Engineer: The target is a macro domain-containing protein: MTEKTDIFVFGSNLAGRHGAGAALYALQKHGAVLFQGEGLQGRSYGIPTKDHQIRTLHLDNIRKHVEEFKEFARLHDDLTFYVTPIGCGLAGYKREQIRPMFEDMPCNCRFAETWDDADG

The starting design is a 64-residue minibinder: SKAKRKAIREWREGQEANRKMFVSIFLLFAAEGASPARLQQLLDRYINAVVRGTKDLIKKLAAL

Where do they meet?

Analyst: The site takes in target loop residues R17 to G19 and A32 to F35, plus helical residues L24, L27 and Q28. The binder starts out presenting N18, M21, I25, F29 and E32 from its first helix, and R38, L42, R45, Y46 and A49 from its second. Every structure and outcome here is computed rather than measured.

Engineer: Each trial is compared with the incumbent, the best design so far. Does the replacement M21W improve binding?

Analyst: No, it is a predicted regression. Binder M21 lies against target R17, G19, L34 and F35, whereas the tryptophan variant has no reliable placement. The double ring may be too bulky for the space between these loops.

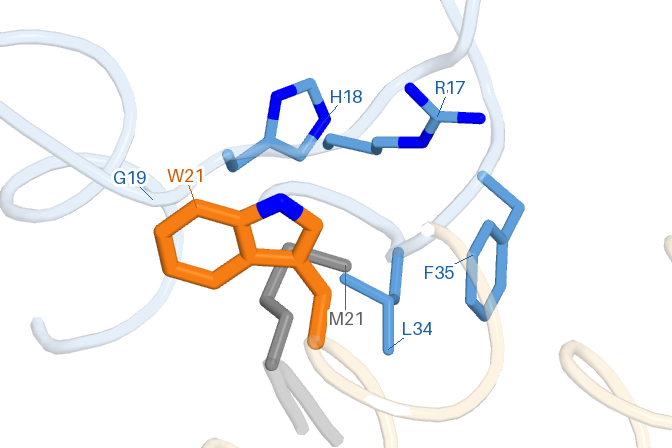
M21W beside target R17, H18, G19, L34 and F35, with the old side chain gray, the new one orange and target residues blue. Throughout, dashed lines are the polar contacts of just the one model drawn; the description keeps to bonds found in a majority of the models.

Engineer: Claim: A31K and the incumbent bind about equally. True or false?

Analyst: True, about equally in the prediction. Neither alanine nor lysine makes a lasting target contact from this first-helix position, which probably explains why the added charge is tolerated.

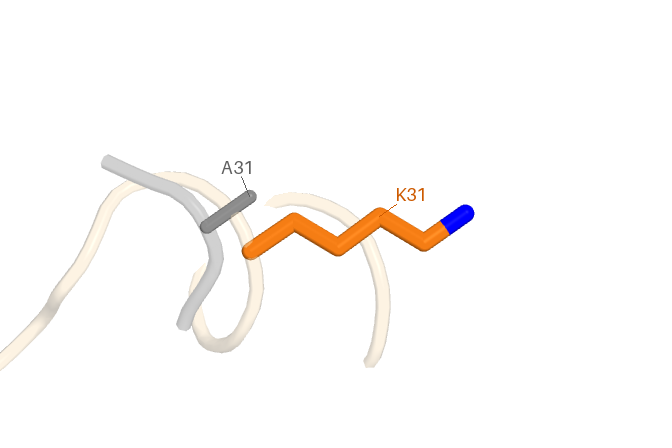
A31K, with no target residue near enough to be drawn.

Engineer: What happens to binding with N18R?

Analyst: It likely drops sharply. Binder N18 hydrogen-bonds to target R17 and rests against target F35; with arginine, no dependable pose emerges. A long, positive side chain could both crowd the site and repel that target arginine.

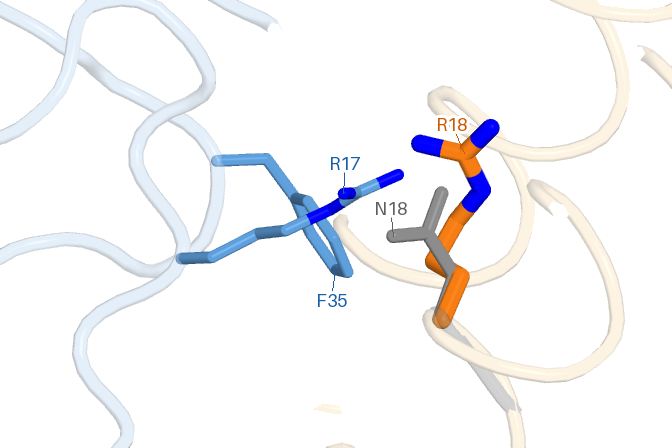
N18R laid onto the incumbent's pose, with target R17 and F35.

Engineer: Is N18L an improvement?

Analyst: No, a large predicted regression, with no trustworthy pose. Leucine is uncharged and close to asparagine in size, but its side chain cannot hydrogen-bond to target R17. That suggests the polar contact matters.

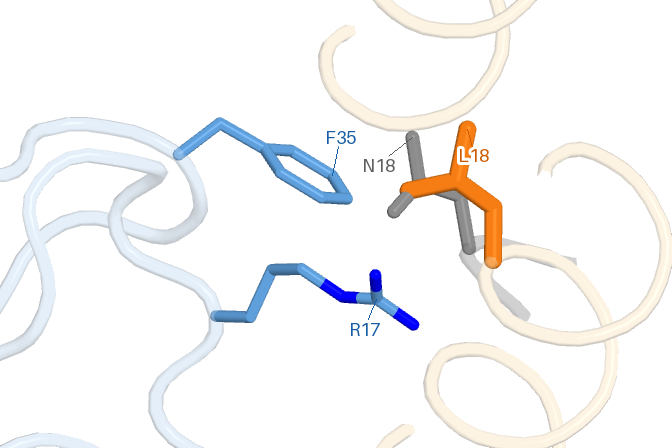
N18L beside target R17 and F35.

Engineer: True or false: E32V binds about as well as the incumbent?

Analyst: True, as modelled. Binder E32 hydrogen-bonds to target Q28, while valine has no persistent contact. The bond seems dispensable, perhaps because water can satisfy the glutamine instead.

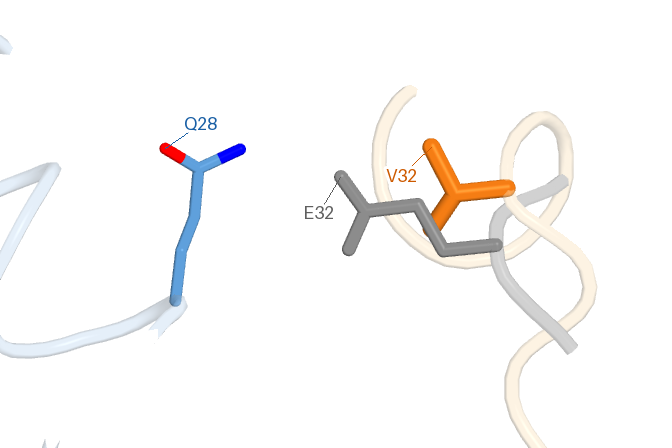
E32V beside target Q28.

Engineer: What does F29I do to binding?

Analyst: It likely stays put. Binder F29 covers target L27 and Q28, while isoleucine only grazes L27. Binder I25 gains contact with target L24, which may offset the loss.

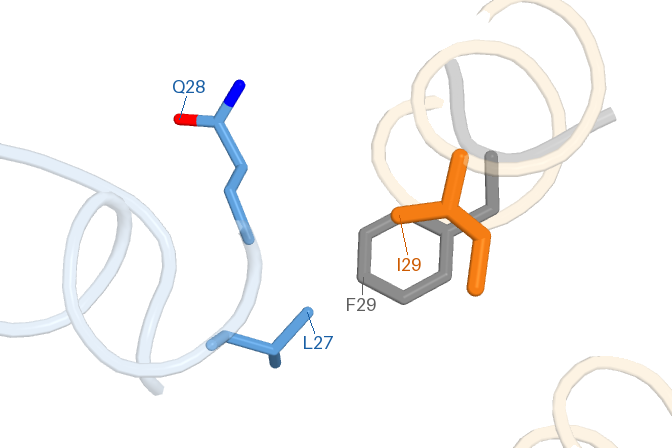
F29I beside target L27 and Q28.

Engineer: Does Y46K improve binding?

Analyst: No, predicted binding is far worse. Binder Y46, on the second helix, leans on target F35, and the lysine variant finds no convincing pose. A charged, flexible side chain is probably a poor cover for that nonpolar ring.

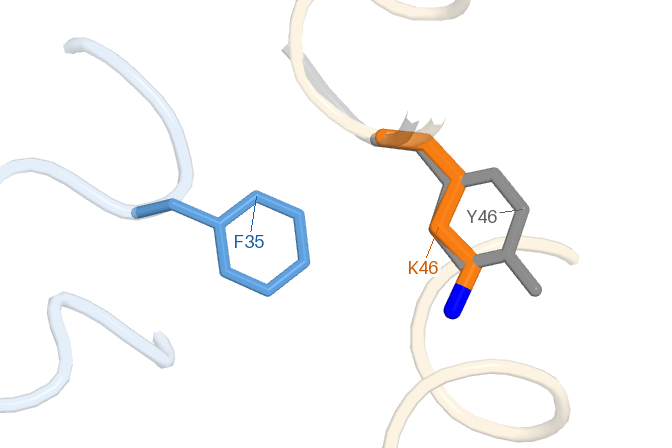
Y46K laid onto the incumbent's pose, with target F35.

Engineer: Claim: L42K and the incumbent bind about equally. Is that true?

Analyst: False; the variant is expected to bind far worse. Binder L42 meets target L34, leucine against leucine, and with lysine the placement becomes uncertain. The likely cost is burying a charge in a hydrophobic contact.

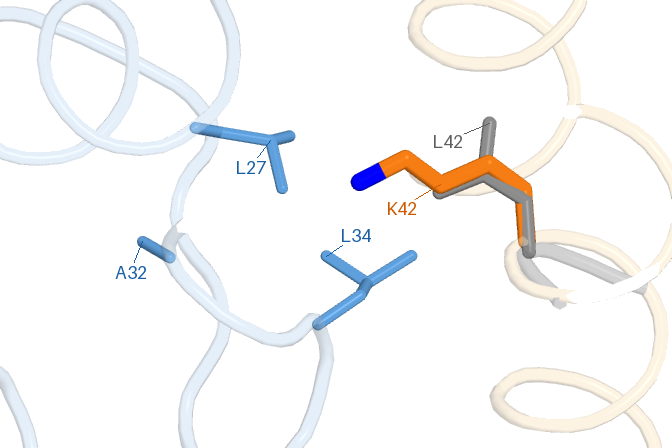
L42K laid onto the incumbent's pose, with target L27, A32 and L34.

Engineer: What happens to binding with Y46I?

Analyst: It likely holds steady. Isoleucine sits against target F35, as tyrosine does. Taken with the lysine result, this suggests that the position needs hydrophobic surface but can do without the ring and hydroxyl.

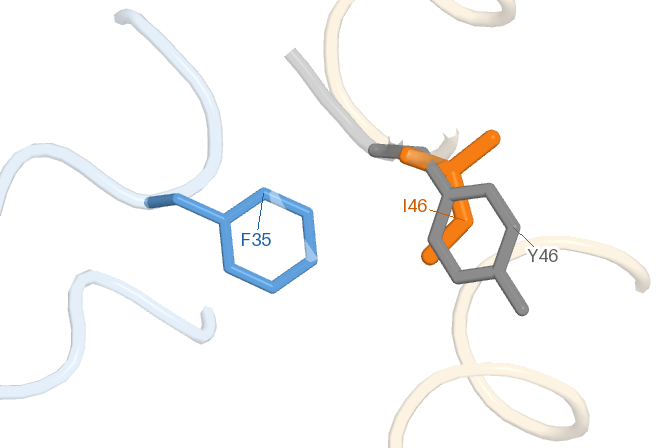
Y46I beside target F35.

Engineer: Does N18T represent an improvement?

Analyst: No; predicted binding is neither better nor worse. Threonine keeps both the hydrogen bond to target R17 and the contact with target F35. A different short, polar side chain can apparently do asparagine's job.

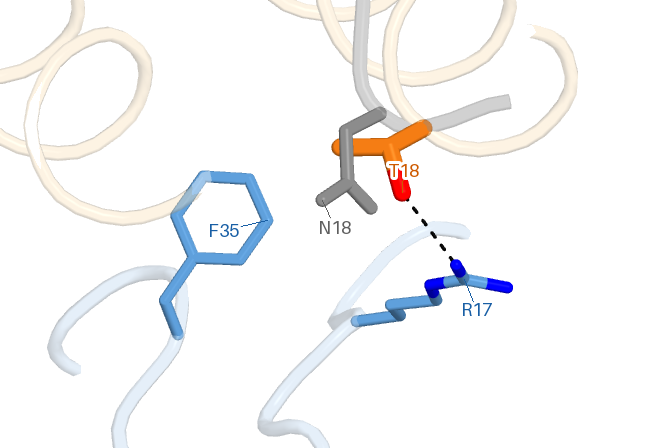
N18T beside target R17 and F35.

Engineer: True or false: M21R binds about as well as the incumbent?

Analyst: False; computed binding is far worse. Methionine's fit among target R17, G19, L34 and F35 gives way to an uncertain pose. Arginine would bring a positive charge next to target R17 and two hydrophobic side chains, probably an unfavorable setting for it.

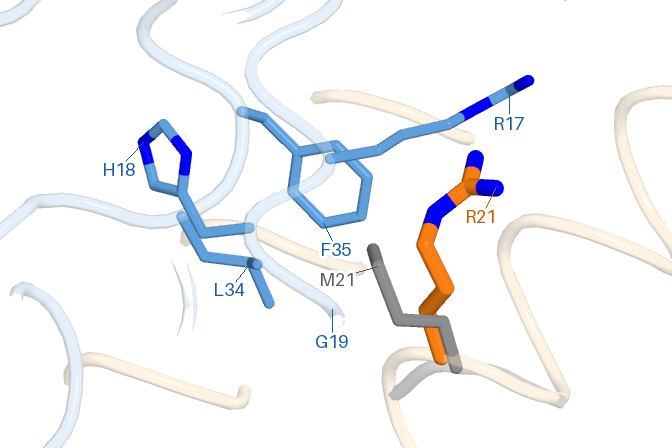
M21R laid onto the incumbent's pose, with target R17, H18, G19, L34 and F35.

Engineer: How does binding respond to F29L?

Analyst: It likely stays the same. Leucine retains phenylalanine's contact with target L27 but gives up target Q28, while binder R45 gains a hydrogen bond to the backbone of target F35. The aromatic ring appears optional.

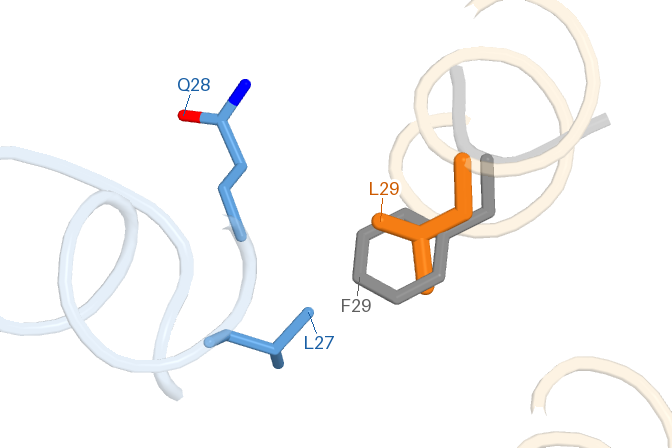
F29L beside target L27 and Q28.

Engineer: Is N18K an improvement?

Analyst: No, a large regression is predicted. In place of asparagine's contacts with target R17 and F35, there is no settled pose. Lysine is long and positive like arginine, so crowding and repulsion are again plausible.

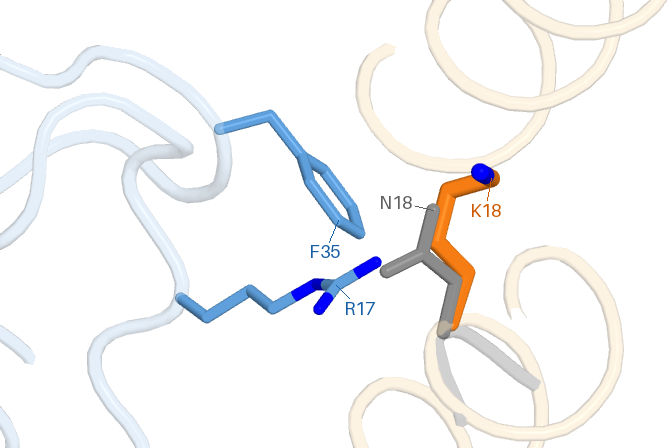
N18K laid onto the incumbent's pose, with target R17 and F35.

Engineer: Claim: F29Q and the incumbent bind about equally. True or false?

Analyst: True, according to the prediction. Glutamine keeps no steady hold on target L27 or Q28, and binder E32 loses its bond to Q28. Meanwhile, binder A17 meets target R17 and binder F22 meets target F35. Those gains may compensate, or this end of the interface may contribute little.

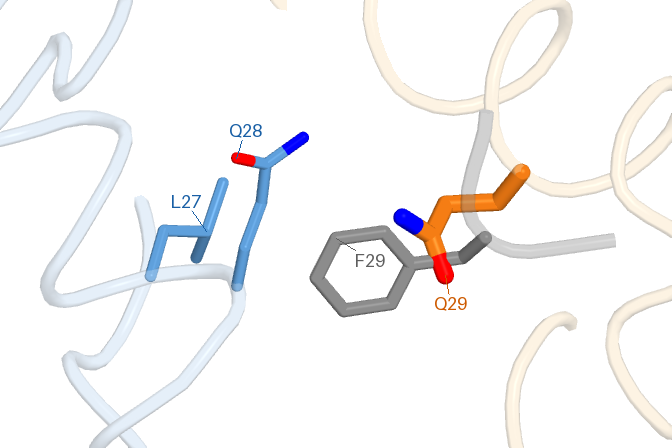
F29Q beside target L27 and Q28.

Engineer: What happens to binding with F22Y?

Analyst: It likely goes down. Binder F22, on the first helix, only brushes target L34, yet the tyrosine variant cannot be placed reliably. So light a contact does not explain the loss, though the added hydroxyl might be buried without a partner.

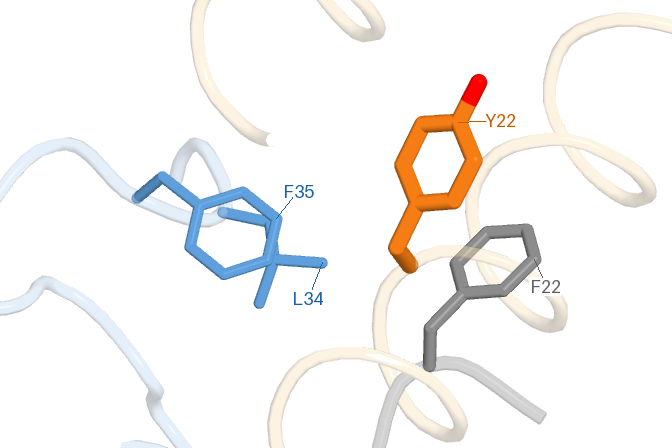
F22Y beside target L34 and F35.

Engineer: Does N18Y improve binding?

Analyst: No, it is a steep predicted regression, and the pose is unresolved. Tyrosine can form hydrogen bonds, but its large ring probably cannot fit against target F35 while reaching target R17 as asparagine does.

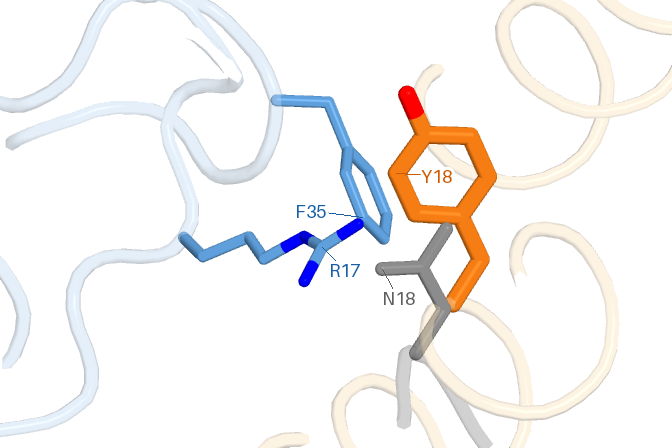
N18Y beside target R17 and F35.

Engineer: True or false: E32H binds about as well as the incumbent?

Analyst: True, predicted binding is about equal. Like valine, histidine gives up the hydrogen bond to target Q28 and forms no stable contact in its place, again suggesting that the bond adds little. The starting design remains the incumbent.

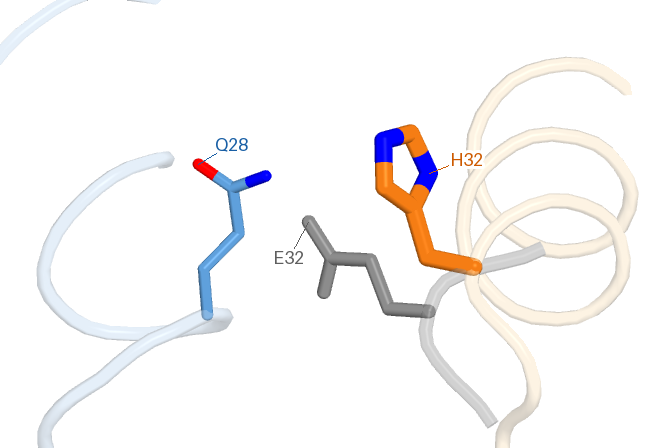
E32H beside target Q28.

Engineer: What happens to binding with M21H?

Analyst: It likely goes up by a large margin, and this variant becomes the incumbent. Histidine keeps methionine's contacts with target R17, L34 and F35, trades target G19 for H18, and hydrogen-bonds to the H18 backbone. Binder F22 also gains contact with target F35, and binder L28 with target L24.

Histidine is smaller than tryptophan and, unlike arginine, usually neutral. It plausibly fits between the loops while satisfying a backbone polar group that methionine serves poorly, although that bond's contribution cannot be separated from the new packing.

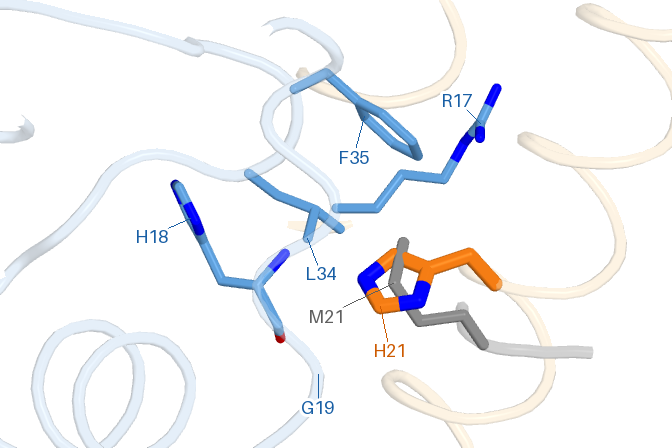
M21H beside target R17, H18, G19, L34 and F35.

Engineer: With M21H carried forward, does R45Q improve binding?

Analyst: Yes, it is a predicted improvement, and it is kept. In the incumbent, binder R45 touches target V33 but lacks the bond to the target L34 backbone seen in the starting design. Glutamine restores that bond and lies against both V33 and L34, while binder H21 loses its L34 contact. A shorter, neutral amide may be easier to hold against this backbone than a flexible arginine.

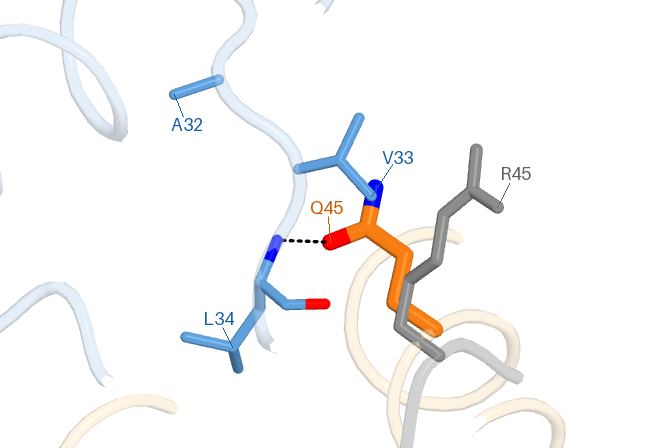
R45Q beside target A32, V33 and L34.

Engineer: Which design is best overall?

Analyst: M21H/R45Q, which has a confidently modelled interface and is predicted to bind far better than the start. Its sequence is: SKAKRKAIREWREGQEANRKHFVSIFLLFAAEGASPARLQQLLDQYINAVVRGTKDLIKKLAAL

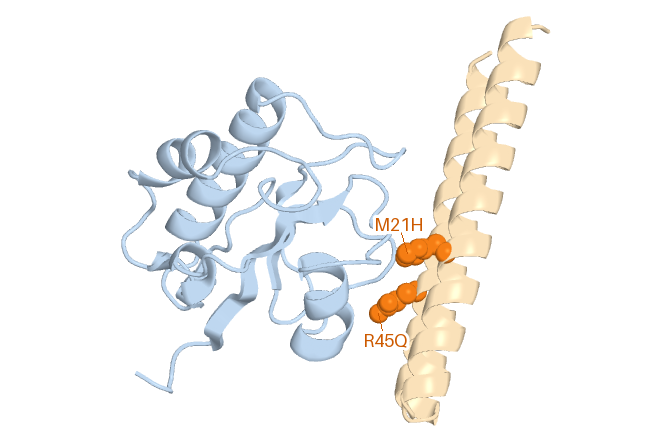
The whole final complex, with the target pale blue, the binder pale orange and the M21H/R45Q side chains as orange spheres.

Engineer: What does this target want from a binder?

Analyst: The predictions favor modestly sized polar side chains that hydrogen-bond to the target's loops. On the binder, that means histidine at 21 for the backbone of target H18, glutamine at 45 for the backbone of target L34, and asparagine or threonine at 18 for target R17.

Around those bonds, they favor hydrophobic cover: leucine at binder position 42 for target L34, and phenylalanine at 22 with tyrosine or isoleucine at 46 for target F35. Binder positions 29, 31 and 32 accept every replacement tried, without benefit. These tolerances all come from the starting design and are untested alongside M21H/R45Q.

The predictions most strongly disfavor long, positive side chains at binder positions 18, 21, 42 and 46, along with leucine or tyrosine at 18. Tryptophan at 21 and tyrosine at 22 carry smaller but still plain predicted losses.